# A nanobody at the tryptophan site of a bacterial mRNA interferase

A tryptophan on a strand of the target, a bacterial mRNA interferase, offers its broad indole ring to a binding partner. Around it lie nonpolar side chains, a strand bearing threonine and serine, and loops carrying lysine and arginine.

Target sequence: MVDYQWGVFWANLDPARGSEQAGVRPVLVVSVEEVNKVLPVLTVLSLTSLKEGRKIYPVEVFLPASETGLPRDSIAMAYQIRSIAKSRLGEKCGAIVSASLREQIRSAVKLYLDL

Starting nanobody (VHH): EVQLLESGGGEVQPGGSLRLSCAASGFTLSKYIMSWYRQAPGKQREWVSTIYPGGFTKYAESVKGRFTISRDNAKNTLYLQMSSLRAEDTAVYYCAKRDYPDGPFSAEEVDYWGQGTLVTVKP

A model of the two together, with the target as the first chain:
């Protein structure tokens, strides 16, 4: 059984054709595992690469490559929160295990959603 | 140092098949976005197919159903199986490496290119 919550996965978010570039990207699962086990959907944040000079806002969280298993440092974007079917998830490449990073992610989502 | 070395090109009759190979060194191929591009004489380099670290694949409409991208992680090698070849498939085929899926599939977003291998489909 794969644990979803706090996992970093490659996901096919948009099976559109042609010049669509945002169809496959890394995502971080944030929905609670008890619900993940029983529903055919789960909730993710999209990740983007950290580029030099990029300001990280309070609704974003810096994720080191060592935590994500991705080739570059990433930013988790709370405003990219999205419900997706489990069938859109591909290979798990890492998991956020740091309690501090998990709390930063919770705080960014709370801020974005006015919770 | 990153290197990409294509092979397997050649001449083929219409309807024929070829398998292109791209041997990668200096990085673990399966951790990166890998693509094939092609450039016909007098034309711009165009995207053909991509395979992602998660195993997802995408194809340009013009090759969908005829070409299959794959990889062999033990050999650190990318493949393009081409079948039902047509005259318009004549081009130099390039292996390409991209680190992250930010931005479009344009050639400008490729981080490293191979040297290319020529495929000629006889008229």
């Amino acid at each position: 059984m794969v644990d979803y919550q706090w996992g970093v996965f490659w996901a096919n978010l948009d099976p559109a054709r042609g010049s669509e570039q945002a169809g496959v990207r890394p995502v971080l699962v944030v929905s609670v595992e008890e619900v993940n086990k029983v529903l055919p959907v789960l909730t993710v944040l999209s990740l983007t690469s950290l580029k030099e000079g990029r300001k990280i806002y309070p609704v974003e969280v810096f994720l080191p490559a060592s935590e994500t298993g991705l080739p570059r440092d990433s930013i988790a974007m709370a405003y990219q929160i999205r419900s997706i079917a489990k069938s859109r998830l591909g290979e798990k490449c890492g998991a956020i295990v740091s309690a501090s990073l998990r709390e930063q992610i919770r705080s960014a989502v709370k801020l974005y959603l006015d919770l | 140092e990153v290197q990409l070395l294509e092979s397997g090109g050649g001449e083929v009759q219409p309807g024929g098949s070829l398998r292109l190979s791209c041997a990668a060194s200096g990085f673990t191929l399966s951790k990166y976005i890998m693509s094939w591009y092609r450039q016909a004489p007098g034309k711009q380099r165009e995207w053909v197919s991509t395979i992602y670290p998660g195993g997802f694949t995408k194809y340009a409409e013009s090759v969908k159903g005829r070409f299959t991208i794959s990889r062999d992680n033990a050999k650190n090698t990318l493949y393009l199986q081409m079948s039902s070849l047509r005259a318009e498939d004549t081009a130099v085929y390039y292996c390409a490496k991209r680190d992250y899926p930010d931005g479009p599939f344009s050639a400008e977003e490729v981080d490293y290119w191979g040297q290319g291998t020529l495929v000629t489909v006889k008229p």

All structures and binding outcomes here are computational estimates, not measurements. Numbering runs sequentially along each chain rather than by an antibody scheme.

Initially, binder Ile33, Pro53, Phe56 and Pro101 gather around target Trp10, drawing on all three binding loops, CDR1 to CDR3. CDR3 also reaches target Thr48, Ser49 and Arg72. Each design adds script-chosen mutations to the reference, meaning the best binder so far, and is compared with it.

## 1. G54V/G103V

In a phrase, the prediction for G54V/G103V is far worse. Binder Gly54 in CDR2 grazes target Trp10 and Glu91, and Gly103 in CDR3 grazes target Gln21. The variant cannot be placed reliably. Branched valines may crowd the interface or disfavor turns that glycine allows.

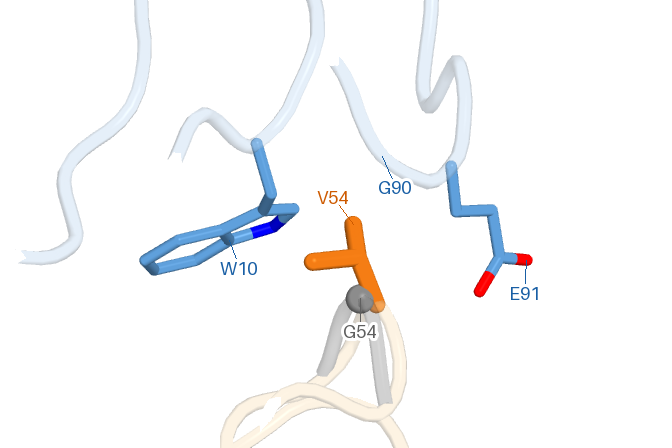
G54V, laid onto the reference pose, with the old residue gray, the new one orange, and target Trp10, Gly90 and Glu91 blue. Only one of the repeated predictions is pictured each time, with dashes for its possible hydrogen bonds; the text goes by what most predictions agree on, which may be fewer bonds.

## 2. K31R/P101I

As for K31R/P101I, the binder ends up with better predicted binding. In CDR3, Pro101 rests on target Trp10, Arg25 and Pro26. Ile101 gives up Arg25 but adds target Leu47, Thr48, Ser49 and Leu70, plus a backbone hydrogen bond to Ser49. Binder Tyr100 trades target Pro26, Thr48 and Leu70 for Lys51.

Isoleucine offers nonpolar reach and the backbone NH that proline lacks. It is the likelier contributor, since CDR1 position 31 only skims the target around Pro71 either way, but neither mutation is isolated. This design becomes the reference.

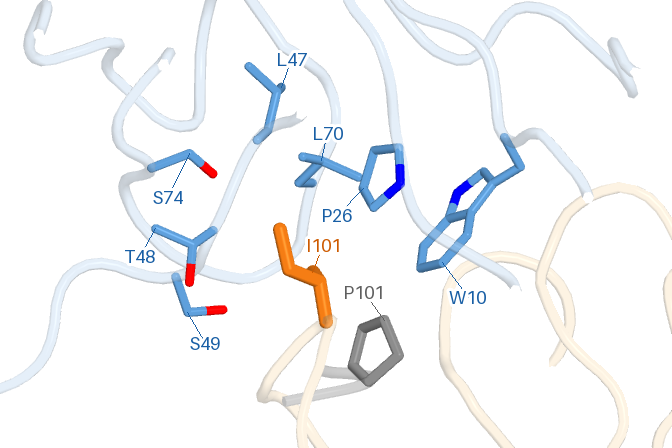
P101I among target Trp10, Pro26, Leu47, Ser49 and Leu70.

## 3. F56L/D99Y

Set against the reference, F56L/D99Y is predicted to bind far worse. Phe56 in CDR2 covers target Trp10, Ala11, Asn12, Val24 and Gly90, while Asp99 in CDR3 forms a salt bridge with target Arg72. No dependable complex emerges. Losing the flat ring, the charge pair or both could be responsible.

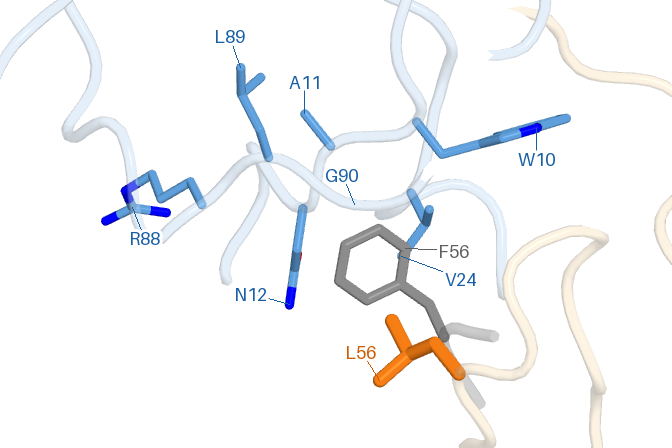
F56L beside target Trp10, Asn12, Val24 and Gly90.

## 4. Y52R/D111S

If we introduce Y52R/D111S, we see much looser modelled binding. Tyr52 in CDR2 lies against target Trp10 and Val24, and Asp111 in CDR3 pairs with target Arg72. The variant's placement is uncertain. Arginine probably suits that nonpolar patch poorly, and serine cannot supply the salt bridge.

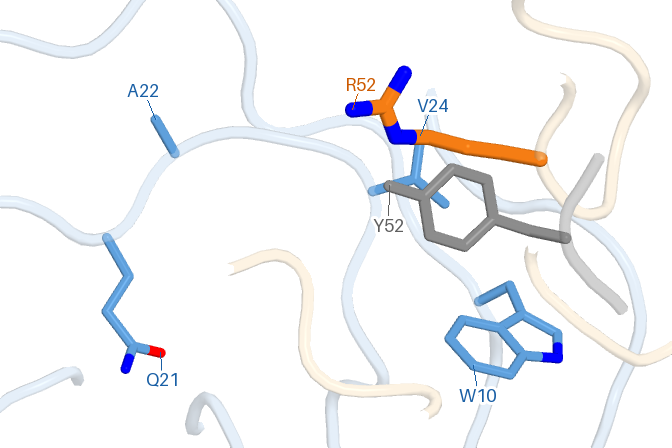
Y52R near target Trp10, Gln21, Ala22 and Val24.

## 5. Y52D/G54R

The thing to know about Y52D/G54R is that it greatly weakens the predicted interaction. Aspartate replaces the ring on target Trp10 and Val24, and arginine replaces a glycine bordering target Glu91. No convincing pose results. Burying a carboxylate or crowding CDR2 may outweigh any attraction to that glutamate.

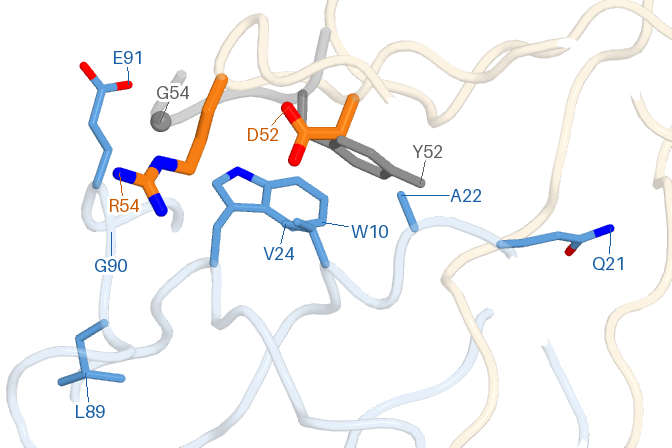
Y52D/G54R with target Trp10, Val24, Gly90 and Glu91.

## 6. Y100H/D102A

Summed up briefly, Y100H/D102A is far worse in the prediction. Binder Tyr100 leans on target Ser49, Lys51 and Arg72, while Asp102 in CDR3 hydrogen-bonds to target Thr48 and the Ser49 backbone. The variant finds no reliable orientation. Alanine's side chain cannot make those bonds, a plausible cause, though histidine may contribute.

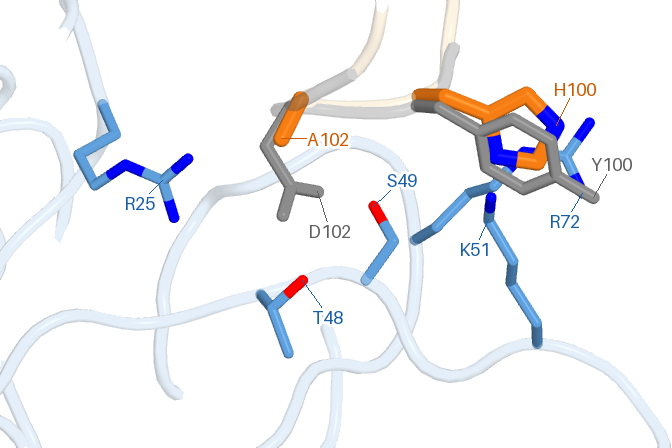
Y100H/D102A with target Thr48, Ser49, Lys51 and Arg72.

## 7. R31Q/D102H

With R31Q/D102H, the binder ends up binding worse in the model. Binder position 31 remains peripheral. His102 replaces the aspartate's bonds with one to target Arg25 and one from its own backbone to Thr48, and meets target Met77. The pose shifts, and binder Ile101 loses target Trp10 and its bond to Ser49. This suggests that Asp102 helps hold CDR3 in register.

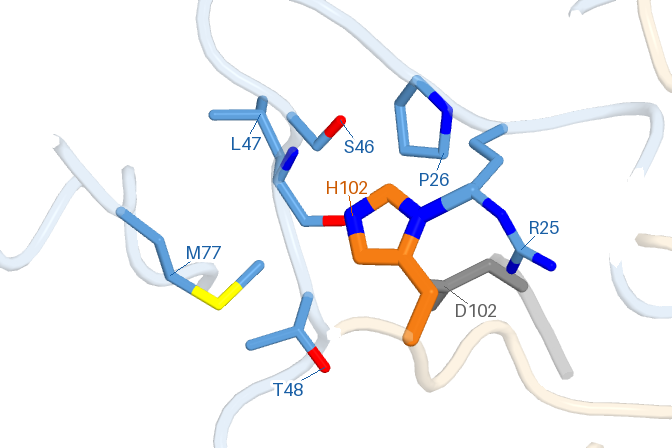
D102H, with the reference laid onto the new pose, near target Arg25, Thr48 and Met77.

## 8. R31Y/F105R

Compared with the reference, R31Y/F105R has far worse computed binding. Binder Arg31 brushes target Gly69 and Pro71, and Phe105 in CDR3 rests on target Gln21. The variant yields no trustworthy pose, and these modest contacts do not explain so large a loss.

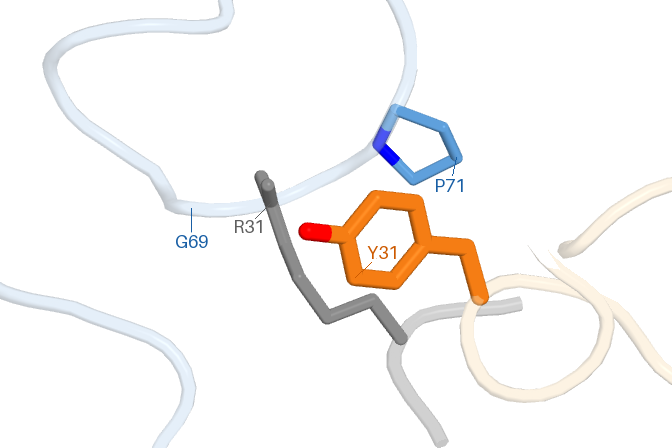
R31Y beside target Gly69 and Pro71.

## 9. Y32V/F56L

Introducing Y32V/F56L gives much looser predicted binding. Tyr32 in CDR1 sits against target Pro71, and binder Phe56 spans the patch around target Trp10. Without these rings, the binder has no well-defined placement. A second large loss involving F56L casts suspicion on leucine, although it is never tested alone.

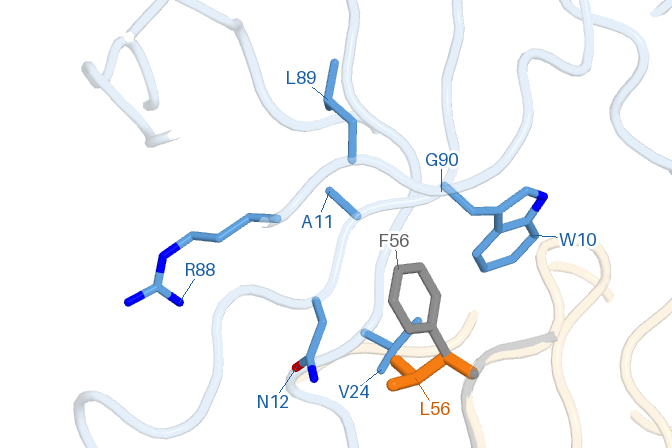
F56L, laid onto the reference pose, with target Trp10, Asn12, Val24 and Gly90.

## 10. R31K/D102S

The main point about R31K/D102S is that it weakens the modelled interaction. Binder Lys31 settles against target Pro71, while Ser102 bonds to target Arg25 instead of Thr48 and Ser49. The pose moves: binder Asp99 gains target Ser49 and Lys51, but binder Tyr52 leaves target Trp10, and binder Lys97 approaches the like charge of target Arg72. Again, Asp102 appears to position the loop.

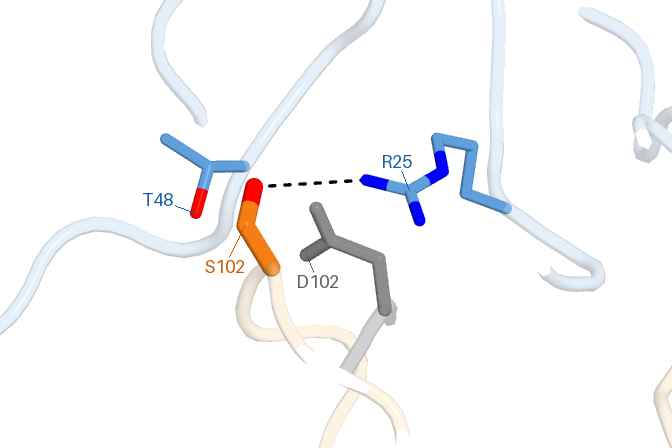
D102S, with the reference laid onto the new pose, near target Arg25 and Thr48.

## 11. Y52F/F56Y

In a word, the forecast for Y52F/F56Y is worse. Binder Phe52 keeps target Trp10 and Val24. Binder Tyr56 loses target Ala11 but hydrogen-bonds to the target backbone at Arg88 and Gly90. The contacts do not clearly explain the decline; perhaps the new bonds fail to repay the cost of stripping water from the hydroxyl.

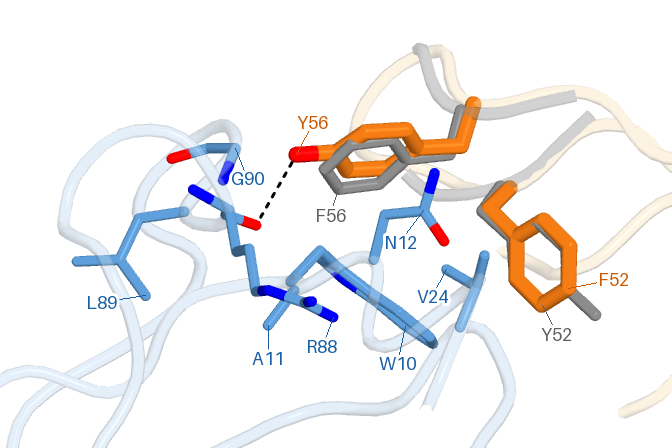
Y52F/F56Y with target Trp10, Val24, Arg88 and Gly90.

## 12. G54R/G103F

As for G54R/G103F, predicted binding ends up far worse. Binder Gly54 only skirts target Glu91, and binder Gly103 has no lasting contact, yet the variant cannot be docked with confidence. As in design 1, one or both glycines may matter for loop shape or clearance.

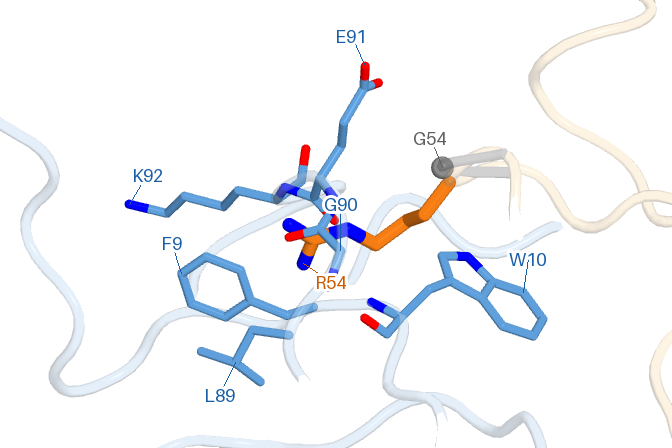
G54R, laid onto the reference pose, near target Trp10, Gly90 and Glu91.

## 13. Y100D/S106T

Weighed against the reference, Y100D/S106T is predicted to bind better. Binder Tyr100 lies against target Ser49, Lys51 and Arg72; Asp100 keeps Ser49 and forms salt bridges with both basic residues. CDR3 position 106 has no stable contact before or after. Complementary charge or reduced bulk at 100 could help, as could an indirect effect of threonine. Both mutations pass into the new reference.

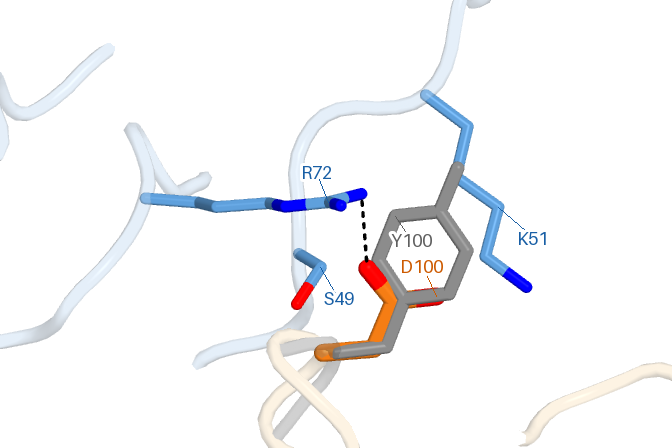
Y100D with target Ser49, Lys51 and Arg72.

## 14. I33V/D102I

If we make I33V/D102I, we can expect much looser binding. In CDR1, the shorter Val33 scarcely reaches target Trp10, where isoleucine fits closely. Binder Ile102 contacts target Arg25, Pro26 and Thr48 but lacks the aspartate's hydrogen bonds, and binder Asp100 loses its bridge to target Arg72. Thinner packing and lost polar anchoring may both contribute.

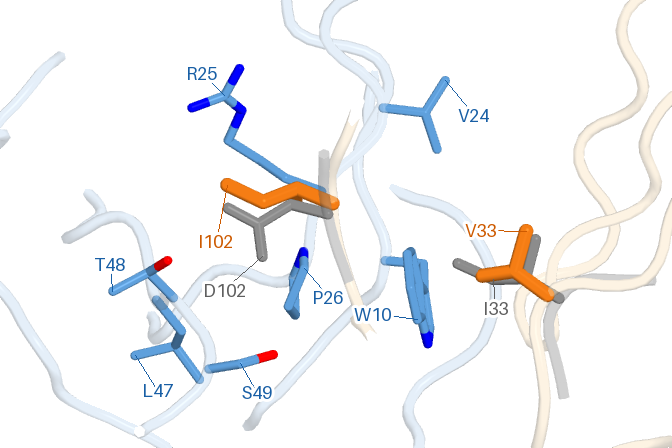
I33V/D102I with target Trp10, Arg25, Thr48 and Ser49.

## 15. D100Y/I101W

The thing to note about D100Y/I101W is that it leaves predicted binding about the same. Binder Trp101 retains the isoleucine's partners, adds target Arg25, Pro71 and Ser74, and bonds to the backbone of target Leu47. Binder Tyr100 forfeits the salt bridges to target Lys51 and Arg72. A gain may cancel a loss, or both may be small. The reference stands.

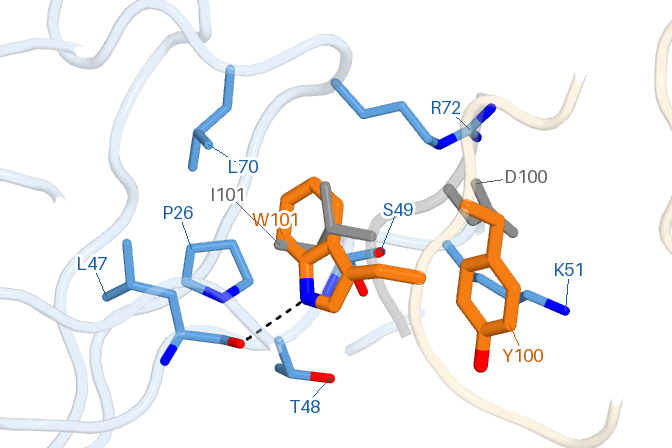
D100Y/I101W with target Pro26, Leu47, Lys51 and Arg72.

## 16. G54M/D99T

One word covers the prediction for G54M/D99T: worse. Binder Met54 exchanges glycine's backbone bond to target Glu91 for packing against target Trp10, Ala11, Val24 and Gly90, apparently displacing binder Phe56 from much of that patch. Binder Thr99 loses the salt bridge to target Arg72, which binder Glu109 takes up. The new contacts seem largely to replace existing ones.

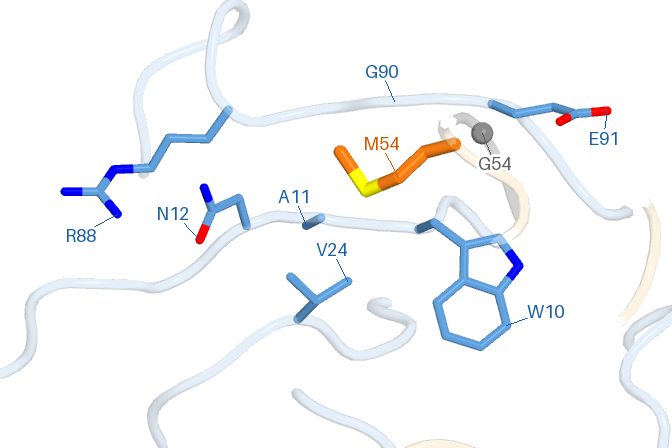
G54M against target Trp10, Ala11, Val24 and Gly90.

## 17. D100S/A107V

With D100S/A107V, the binder ends up with better computed binding. Binder Ser100 only grazes target Ser49 and gives up the bridges to Lys51 and Arg72; binder Asp111 also parts from Arg72. CDR3 position 107 has no persistent contact either way. The contacts do not explain the gain, which might reflect loop conformation, but those bridges appear dispensable. This design becomes the reference.

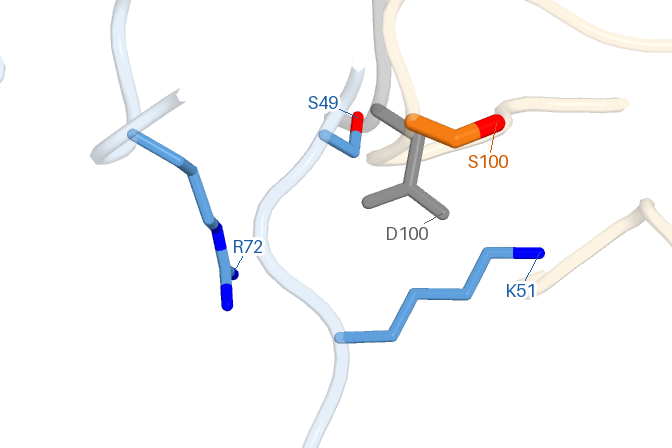
D100S with target Ser49, Lys51 and Arg72.

## 18. Y32T/Y52W

Judged against the reference, Y32T/Y52W has worse predicted binding. Binder Thr32 loses the tyrosine's hold on target Pro71, while binder Trp52 keeps target Trp10 and Val24 and adds Ala22. The larger ring may fit less well, or may simply fail to offset the loss in CDR1.

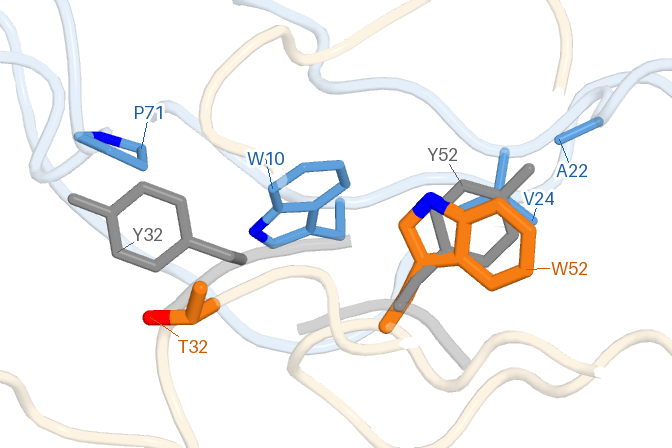
Y32T/Y52W with target Trp10, Ala22, Val24 and Pro71.

## 19. Y52V/I101W

On introducing Y52V/I101W, we see much looser modelled binding. Binder Val52 still meets target Trp10 and Val24, and binder Trp101 again adds target Pro71, Ser74 and a bond to the Leu47 backbone. The contacts offer no clear cause. Since Trp101 is tolerated in design 15, losing the ring at 52 is the stronger suspect, although the backgrounds differ.

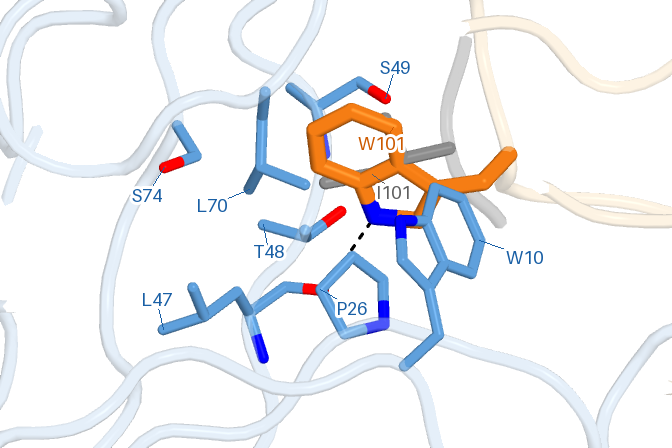
I101W among target Trp10, Pro26, Leu47, Leu70 and Ser74.

## The resulting nanobody

Design 17 is the best overall, carrying K31R/Y100S/P101I/S106T/A107V relative to the start. It is predicted to bind far better than the starting nanobody, with moderate confidence in the modelled interface.

Final sequence: EVQLLESGGGEVQPGGSLRLSCAASGFTLSRYIMSWYRQAPGKQREWVSTIYPGGFTKYAESVKGRFTISRDNAKNTLYLQMSSLRAEDTAVYYCAKRDSIDGPFTVEEVDYWGQGTLVTVKP

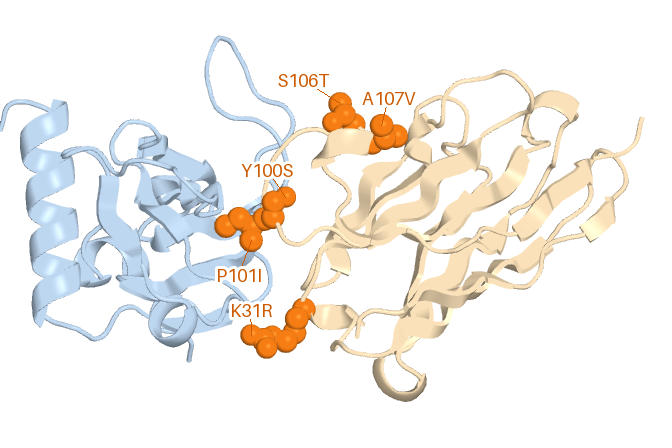
The whole final complex, target pale blue and binder pale orange, with side chains that differ from the start as orange spheres.

## What this target wants

The predictions favor a nonpolar collar around target Trp10, built from binder Ile33, Tyr52, Pro53, Phe56 and Ile101, with binder Tyr32 against target Pro71. Position 101 appears to suit a substantial hydrophobic residue whose backbone can bond to target Ser49. Because mutations come in pairs, these individual preferences remain inferences.

On the polar side, the models favor binder Asp102, which hydrogen-bonds to target Thr48 and Ser49 and, in the final complex, pairs with Arg25. They also favor binder Asp99 opposite target Arg72. Binder Lys58 and Glu109 bridge to target Asp14 and Lys51 respectively, though neither is tested by mutation. A small polar residue seems sufficient at binder position 100, with no charge required.

The predictions argue against replacing either aspartate, enlarging binder Gly54 or Gly103, or altering the rings at 32, 52 and 56, especially by putting a charge at 52. Additional contacts alone do not ensure better predicted binding: the favored designs adjust CDR3 while keeping the aromatic contacts and both acidic anchors intact.